User: The target is a nuclear transport factor 2 family protein from Mycetocola.

Target sequence: MTSPHHSPIIDRFFDLMEGDKKWLVAEVFSPDAVVTDDGQSHHGTAAIIDWLGGDASEYEVTSTWISSRELGAATAVTQLLEGNFPGGRVQLVYTFEVGAAGLIDALSIVAE

Starting nanobody, numbered sequentially along the chain: EVQLVESGGGLVQAGGSLRLSCVASGIKDKFIVFAWYRQPPGNERDWVATILKIGTIEADSVKGRFTVSRDNAKNTLYLQMNSLEPEDTATYYCWDQKRQIWGQGTLVTVSS

The predicted pose of the binder on its target:
Amino acid sequence: MTSPHHSPIIDRFFDLMEGDKKWLVAEVFSPDAVVTDDGQSHHGTAAIIDWLGGDASEYEVTSTWISSRELGAATAVTQLLEGNFPGGRVQLVYTFEVGAAGLIDALSIVAE
Amino acid sequence: EVQLVESGGGLVQAGGSLRLSCVASGIKDKFIVFAWYRQPPGNERDWVATILKIGTIEADSVKGRFTVSRDNAKNTLYLQMNSLEPEDTATYYCWDQKRQIWGQGTLVTVSS
């Protein structure tokens, strides 16, 4: 069905999420990109940097790649987060829309 | 001094909705992990929902009916409760994982 699981820019997004490259948001997201995290939207580079700026080191989590699938032009990636937070584990579905320039135009994140 | 203050509880008919708020004062860092718990009369506190840096998670018993969110500019967490049932009757608490502190609680009573 799909030969690649996802666009290379998606891998770069997850590298950005690992913490030490947050100022590189413009290399991953288009200038007018929108990130929607469980219904809360962050528009444009400054807002996305702010969204990423939380300190992940304040709790211990591991992320495990579960799957990816194509949804028309979008790519949905499921990761399992496990850690010392209440609930202990959650699956997150990241739905990426990658634009013609190869940058992320929209990202939606929901828990399953 | 850091404080969590819940509000929005009250008496509501089954099938109704309430929105709870938890105002976090004295906290200057971004919240990475906050949670809502509830304590039904005569019972232990039960986990309800968690908000992470990215993503949220709800307990299976409330998934689809309750939604957790935050407004970082106001240092406020919300719990939107829809389709309430009598078994949702409890004192609802917010909890800050980093500081291990609880709010005072807000009582929700759902009548048939």

Reply: All structures and binding outcomes here are computed predictions, not laboratory measurements.

User: Does the binder change Lys53→Leu help or hurt?

Reply: It hurts predicted binding. Lys53, in CDR2, lies against target Leu52 and Gly54 and hydrogen-bonds to their backbones, although it sits near the like-charged target Lys22. The mutant has no reliable pose. Leucine's side chain cannot donate hydrogen bonds, which may cost more than removing the repulsion gains. The starting sequence remains the working design.

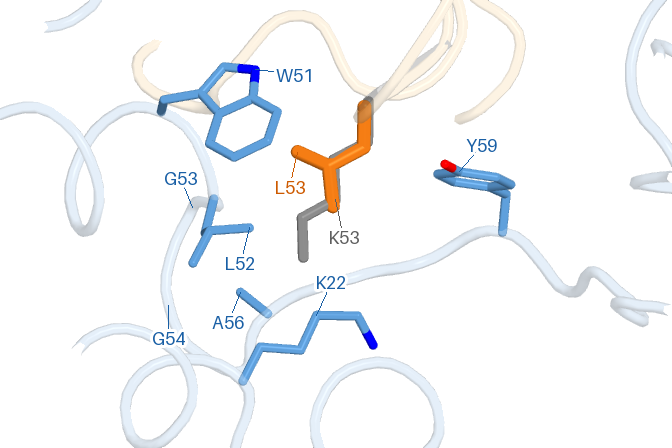
Lys53→Leu, with the old side chain gray, the new one orange, and target residues including Lys22, Leu52 and Gly54 blue. Here and below, any dashes link polar atoms that lie close in one sampled model; only those that persist from model to model count as bonds in the text.

User: Claim: the Val33→Phe mutant and the working design bind about equally. True or false?

Reply: False; the mutant is predicted to bind worse. Val33, in CDR1, rests against target Tyr59 and Phe85. With phenylalanine the binder cannot be placed confidently, perhaps because those rings leave too little room for a third.

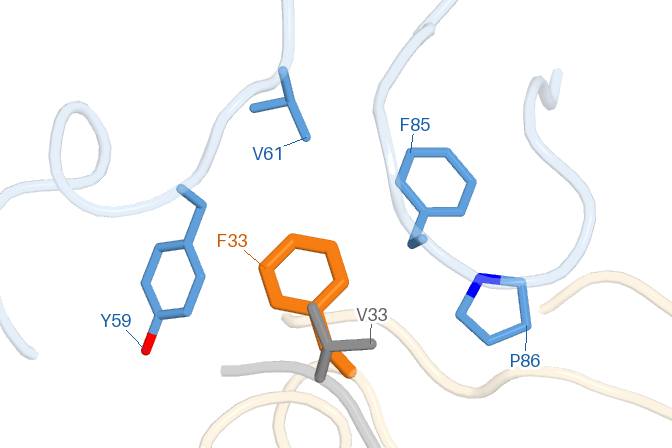
Val33→Phe beside target Tyr59, Val61, Phe85 and Pro86.

User: Describe the binding consequence of Val33→Tyr.

Reply: Decline, as modelled. Valine's fit against target Tyr59 and Phe85 gives way to an uncertain pose. Adding a hydroxyl does not rescue the ring, consistent with a problem of size.

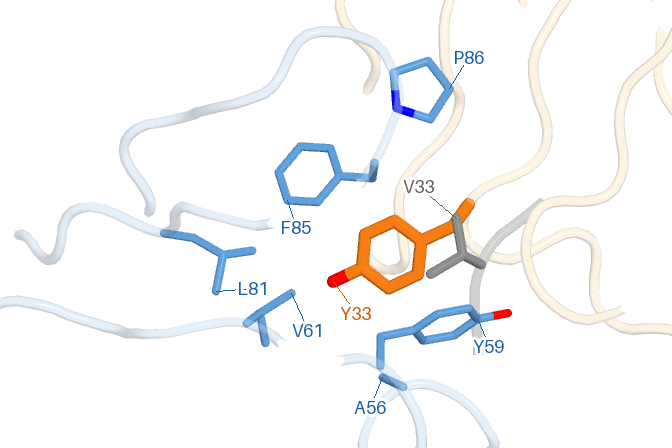
Val33→Tyr among target residues including Tyr59, Leu81 and Phe85.

User: Tell me what Leu52→Ala in the binder does to affinity.

Reply: It lowers predicted affinity. This CDR2 leucine leans on target Phe85, and no dependable arrangement emerges with alanine. A methyl group is probably too short to keep that hydrophobic contact.

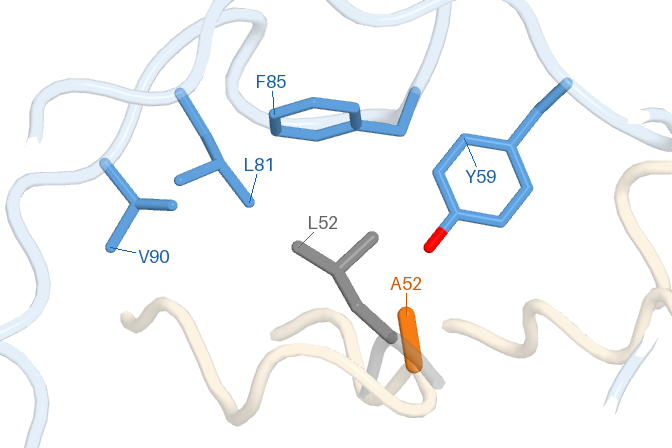
Leu52→Ala laid onto the earlier design's pose, near target Tyr59 and Phe85.

User: Does Leu52→Trp help or hurt?

Reply: It hurts, by prediction. Leucine's contact with target Phe85 has no clear successor, since the mutant's placement is uncertain. Tryptophan offers more hydrophobic surface, but its rigid rings may not fit.

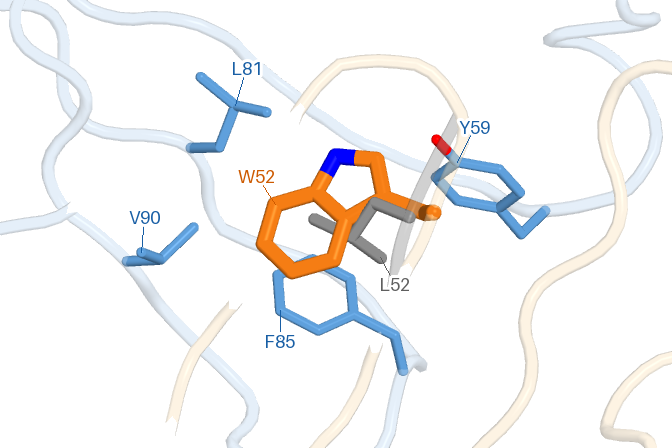
Leu52→Trp superimposed on the earlier design's pose, near target Phe85 and Val90.

User: True or false: the Ile32→Tyr mutant binds about as well as the working design?

Reply: True; their computed binding is about equal. Ile32, in CDR1, contacts target Asp55, Glu58 and Tyr59. Tyrosine only grazes Glu58, and binder Lys53 stops resting on target Gly54. Those contacts appear dispensable, but the change brings no gain and is not kept.

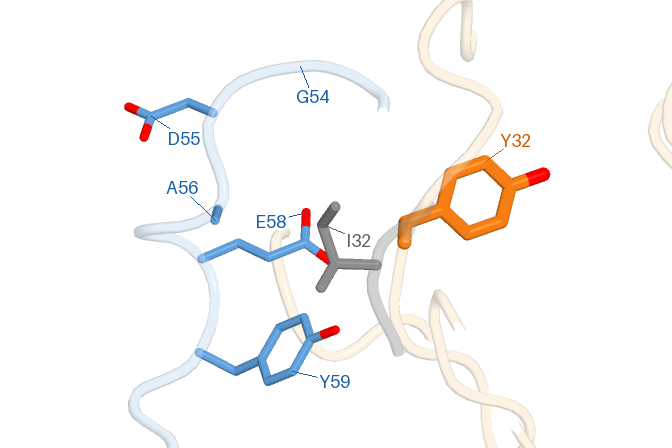
Ile32→Tyr beside target Asp55, Glu58 and Tyr59.

User: What does binder Leu52→Glu mean for binding?

Reply: Decline, in the prediction. The binder no longer settles into a clear pose. Replacing the leucine against target Phe85 with a carboxylate would likely bury a charge in nonpolar surroundings.

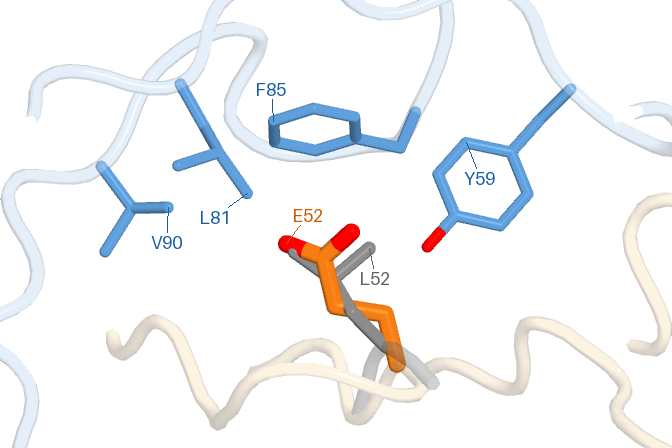
Leu52→Glu laid onto the earlier design's pose, near target Leu81 and Phe85.

User: What does Gln97→Thr do to affinity?

Reply: It lowers modelled affinity. Gln97, in CDR3, hydrogen-bonds to both the backbone and side chain of target Asn84. The mutant's position is unresolved. Threonine is also polar, but plausibly lacks the reach of glutamine's amide.

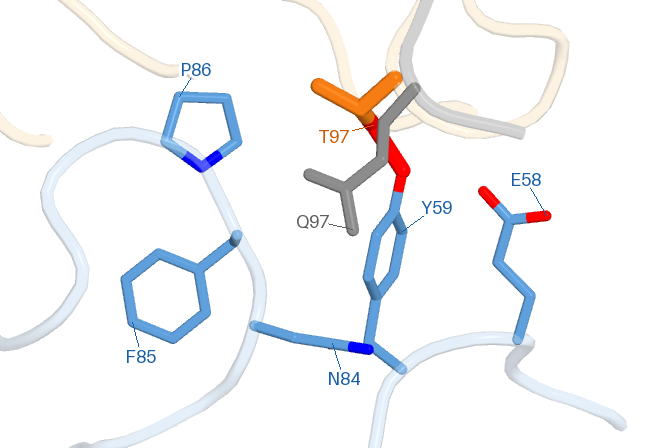
Gln97→Thr beside target Asn84, Phe85 and Pro86.

User: Does binder Leu52→Ile help or hurt?

Reply: It hurts expected binding. Even leucine's isomer yields no trustworthy pose. Isoleucine branches closer to the backbone, so the fit against target Phe85 seems to depend on shape as well as hydrophobicity.

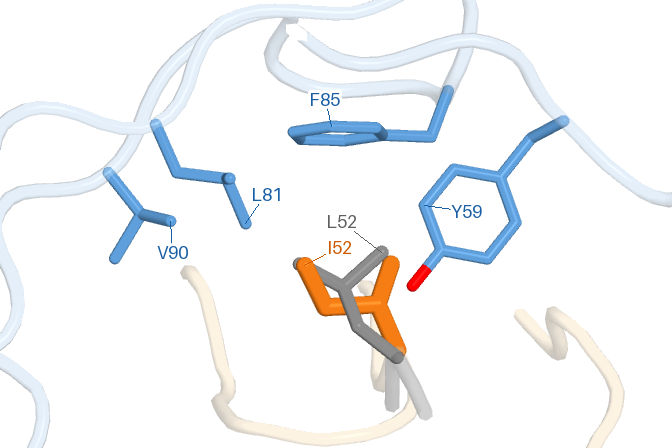
Leu52→Ile with target Tyr59, Leu81, Phe85 and Val90.

User: Claim: the Lys53→Ser mutant and the working design bind about equally. True or false?

Reply: False; predicted binding is worse. Lysine's contacts with target Leu52 and Gly54 give way to an ill-defined complex. Serine can hydrogen-bond but is short, while leucine is nonpolar, suggesting that this site needs both length and a donor.

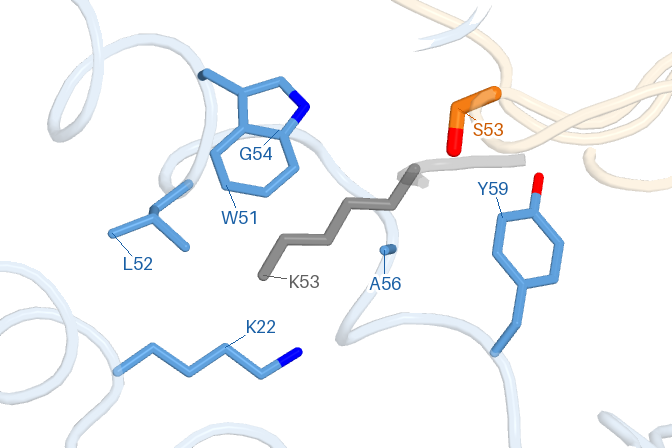
Lys53→Ser near target Lys22, Leu52 and Gly54.

User: Give the binding consequence of Val33→Met.

Reply: Decline, as computed. Despite its flexibility, methionine finds no convincing substitute for valine's fit against target Tyr59 and Phe85, and the pose is uncertain. As with the aromatic replacements, crowding is a reasonable explanation.

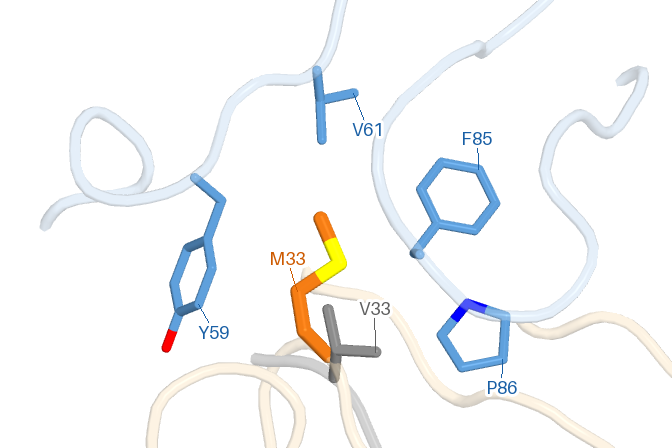
Val33→Met beside target Tyr59, Val61 and Phe85.

User: Tell me what Thr56→Ser does to affinity.

Reply: It raises predicted affinity. Thr56, in CDR2, simply rests against target Asp38, whereas serine hydrogen-bonds to it. Dropping the methyl may let the hydroxyl turn toward the carboxylate. Binder Lys53 loses its packing against target Gly54, but the mutant becomes the working design.

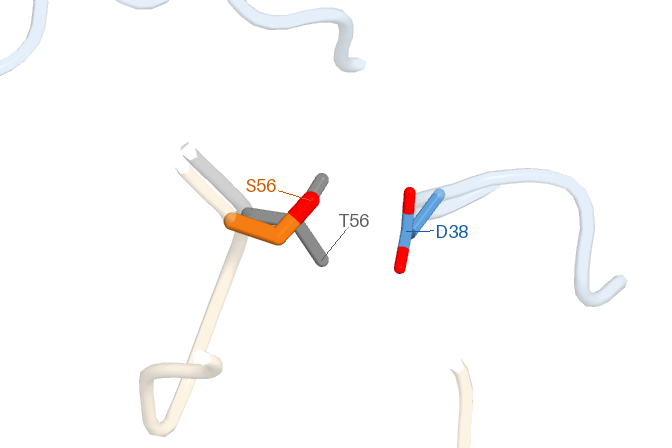
Thr56→Ser beside target Asp38.

User: With Ser56 in place, does Lys53→Leu help or hurt?

Reply: It hurts modelled binding here too. Lys53 now hydrogen-bonds to the backbone of target Leu52 and, through its own backbone, to target Tyr59. Leucine merely brushes target Asp37, Trp51 and Tyr59, apparently a poor exchange for those bonds. Lysine stays.

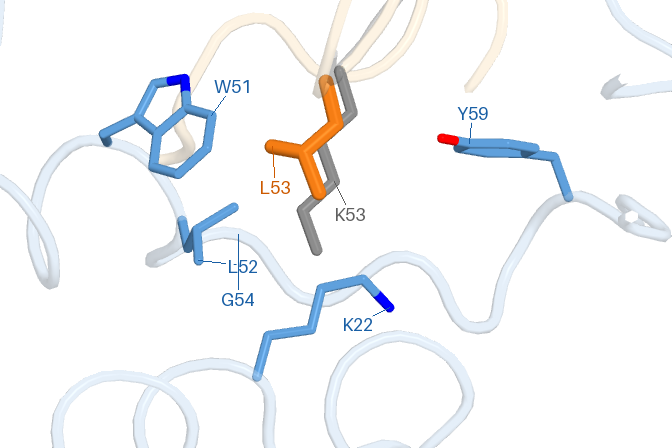
Lys53→Leu near target Trp51, Leu52 and Tyr59.

User: True or false: the Phe31→Leu mutant and the working design bind about equally?

Reply: False; the mutant is predicted to bind better. Neither residue at this CDR1 position touches the target consistently. Nearby, binder Lys30 gains contact with target Gly53, and binder Ile32 with target Gly54. However, Lys30 loses its salt bridge to target Asp50, and binder Thr50 its contact with target Phe85. The loop may shift, but these trades do not clearly explain the gain. Leu31 joins Ser56 in the working design.

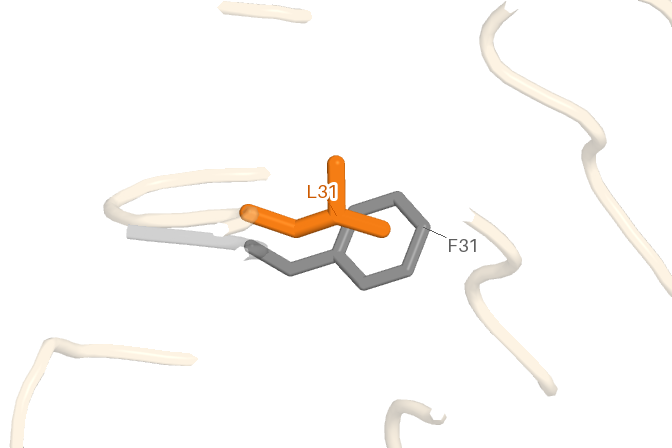
Phe31→Leu, with no target residue close enough to draw.

User: Describe the binding consequence of Ile57→Ala.

Reply: Improvement, as predicted. At this CDR2 position, alanine keeps isoleucine's contact with target Val90. Binder Trp47 gains a hydrogen bond to the backbone of target Pro86, and binder Thr50 regains target Phe85, while binder Lys30 stops packing against target Gly53. The smaller side chain may let its neighbors settle closer. Ala57 is carried forward.

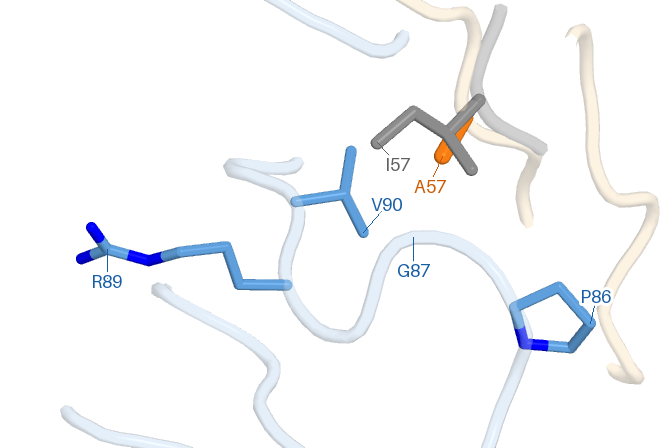
Ile57→Ala beside target Pro86, Gly87, Arg89 and Val90.

User: What does binder Leu52→Gln do to affinity?

Reply: It lowers predicted affinity sharply. In the working design, this leucine nestles against both target Tyr59 and Phe85. Glutamine leaves the binder without a credible placement, probably because a polar amide suits that aromatic patch poorly.

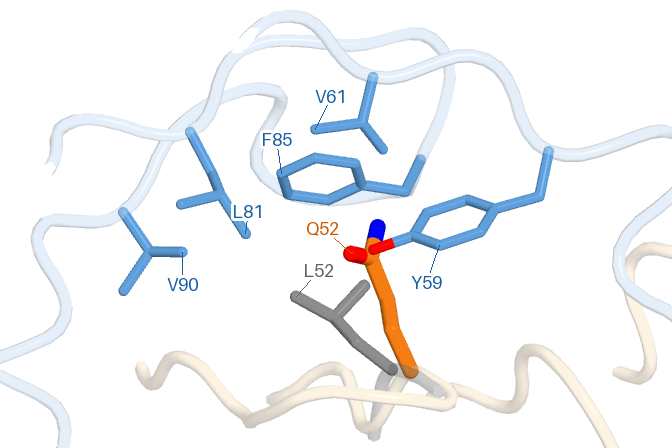
Leu52→Gln overlaid on the earlier design's pose, near target Tyr59 and Phe85.

User: Does Leu52→Trp help or hurt in this working design?

Reply: It hurts computed binding greatly. Leucine's contacts with target Tyr59 and Phe85 give way to an unreliable pose. The changes elsewhere do not seem to make room for tryptophan, and leucine stays.

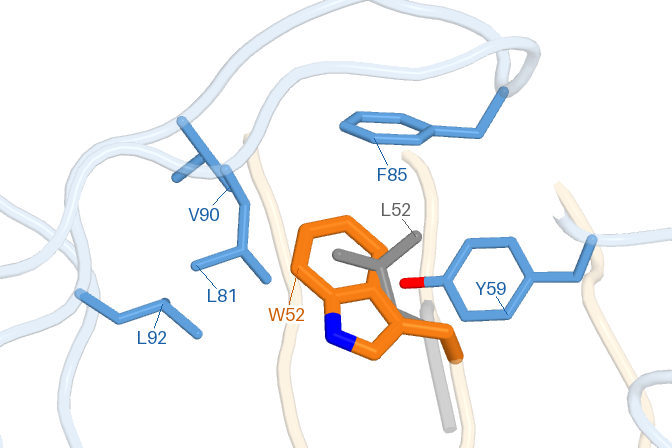
Leu52→Trp laid onto the earlier design's pose, near target Tyr59, Phe85 and Leu92.

User: Which design comes out best, and what does this target want from a binder?

Reply: Phe31→Leu/Thr56→Ser/Ile57→Ala is predicted to bind far better than the start, with moderate confidence in its modelled interface.

Its sequence: EVQLVESGGGLVQAGGSLRLSCVASGIKDKLIVFAWYRQPPGNERDWVATILKIGSAEADSVKGRFTVSRDNAKNTLYLQMNSLEPEDTATYYCWDQKRQIWGQGTLVTVSS

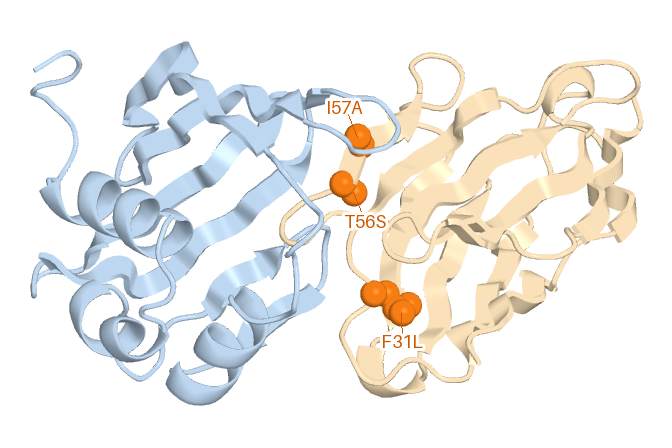
The whole final complex, with the target pale blue, the binder pale orange and side chains that differ from the start as orange spheres.

The predictions favor a closely fitted hydrophobic center. Binder Val33 and Leu52 meet target Tyr59 and Phe85, while binder Ala35, Tyr37, Trp47 and Thr50 surround target Pro86. Binder Ile54 covers target Met17, Trp51 and Ile109. Of these binder positions, only 33 and 52 are probed by mutants, which favor compact valine and leucine's particular shape, respectively.

Around that center, the predictions favor long hydrogen-bonding side chains: binder Lys53 for the backbone of target Leu52, and binder Gln97 for target Asn84. They prefer small residues at binder positions 56 and 57, serine toward target Asp38 and alanine against target Val90. Leucine is preferred to phenylalanine at binder position 31, probably for an indirect reason.

The binder changes to avoid, on these predictions, are extra bulk at 33, a different size, branching or polarity at 52, and shorter side chains at 53 or 97.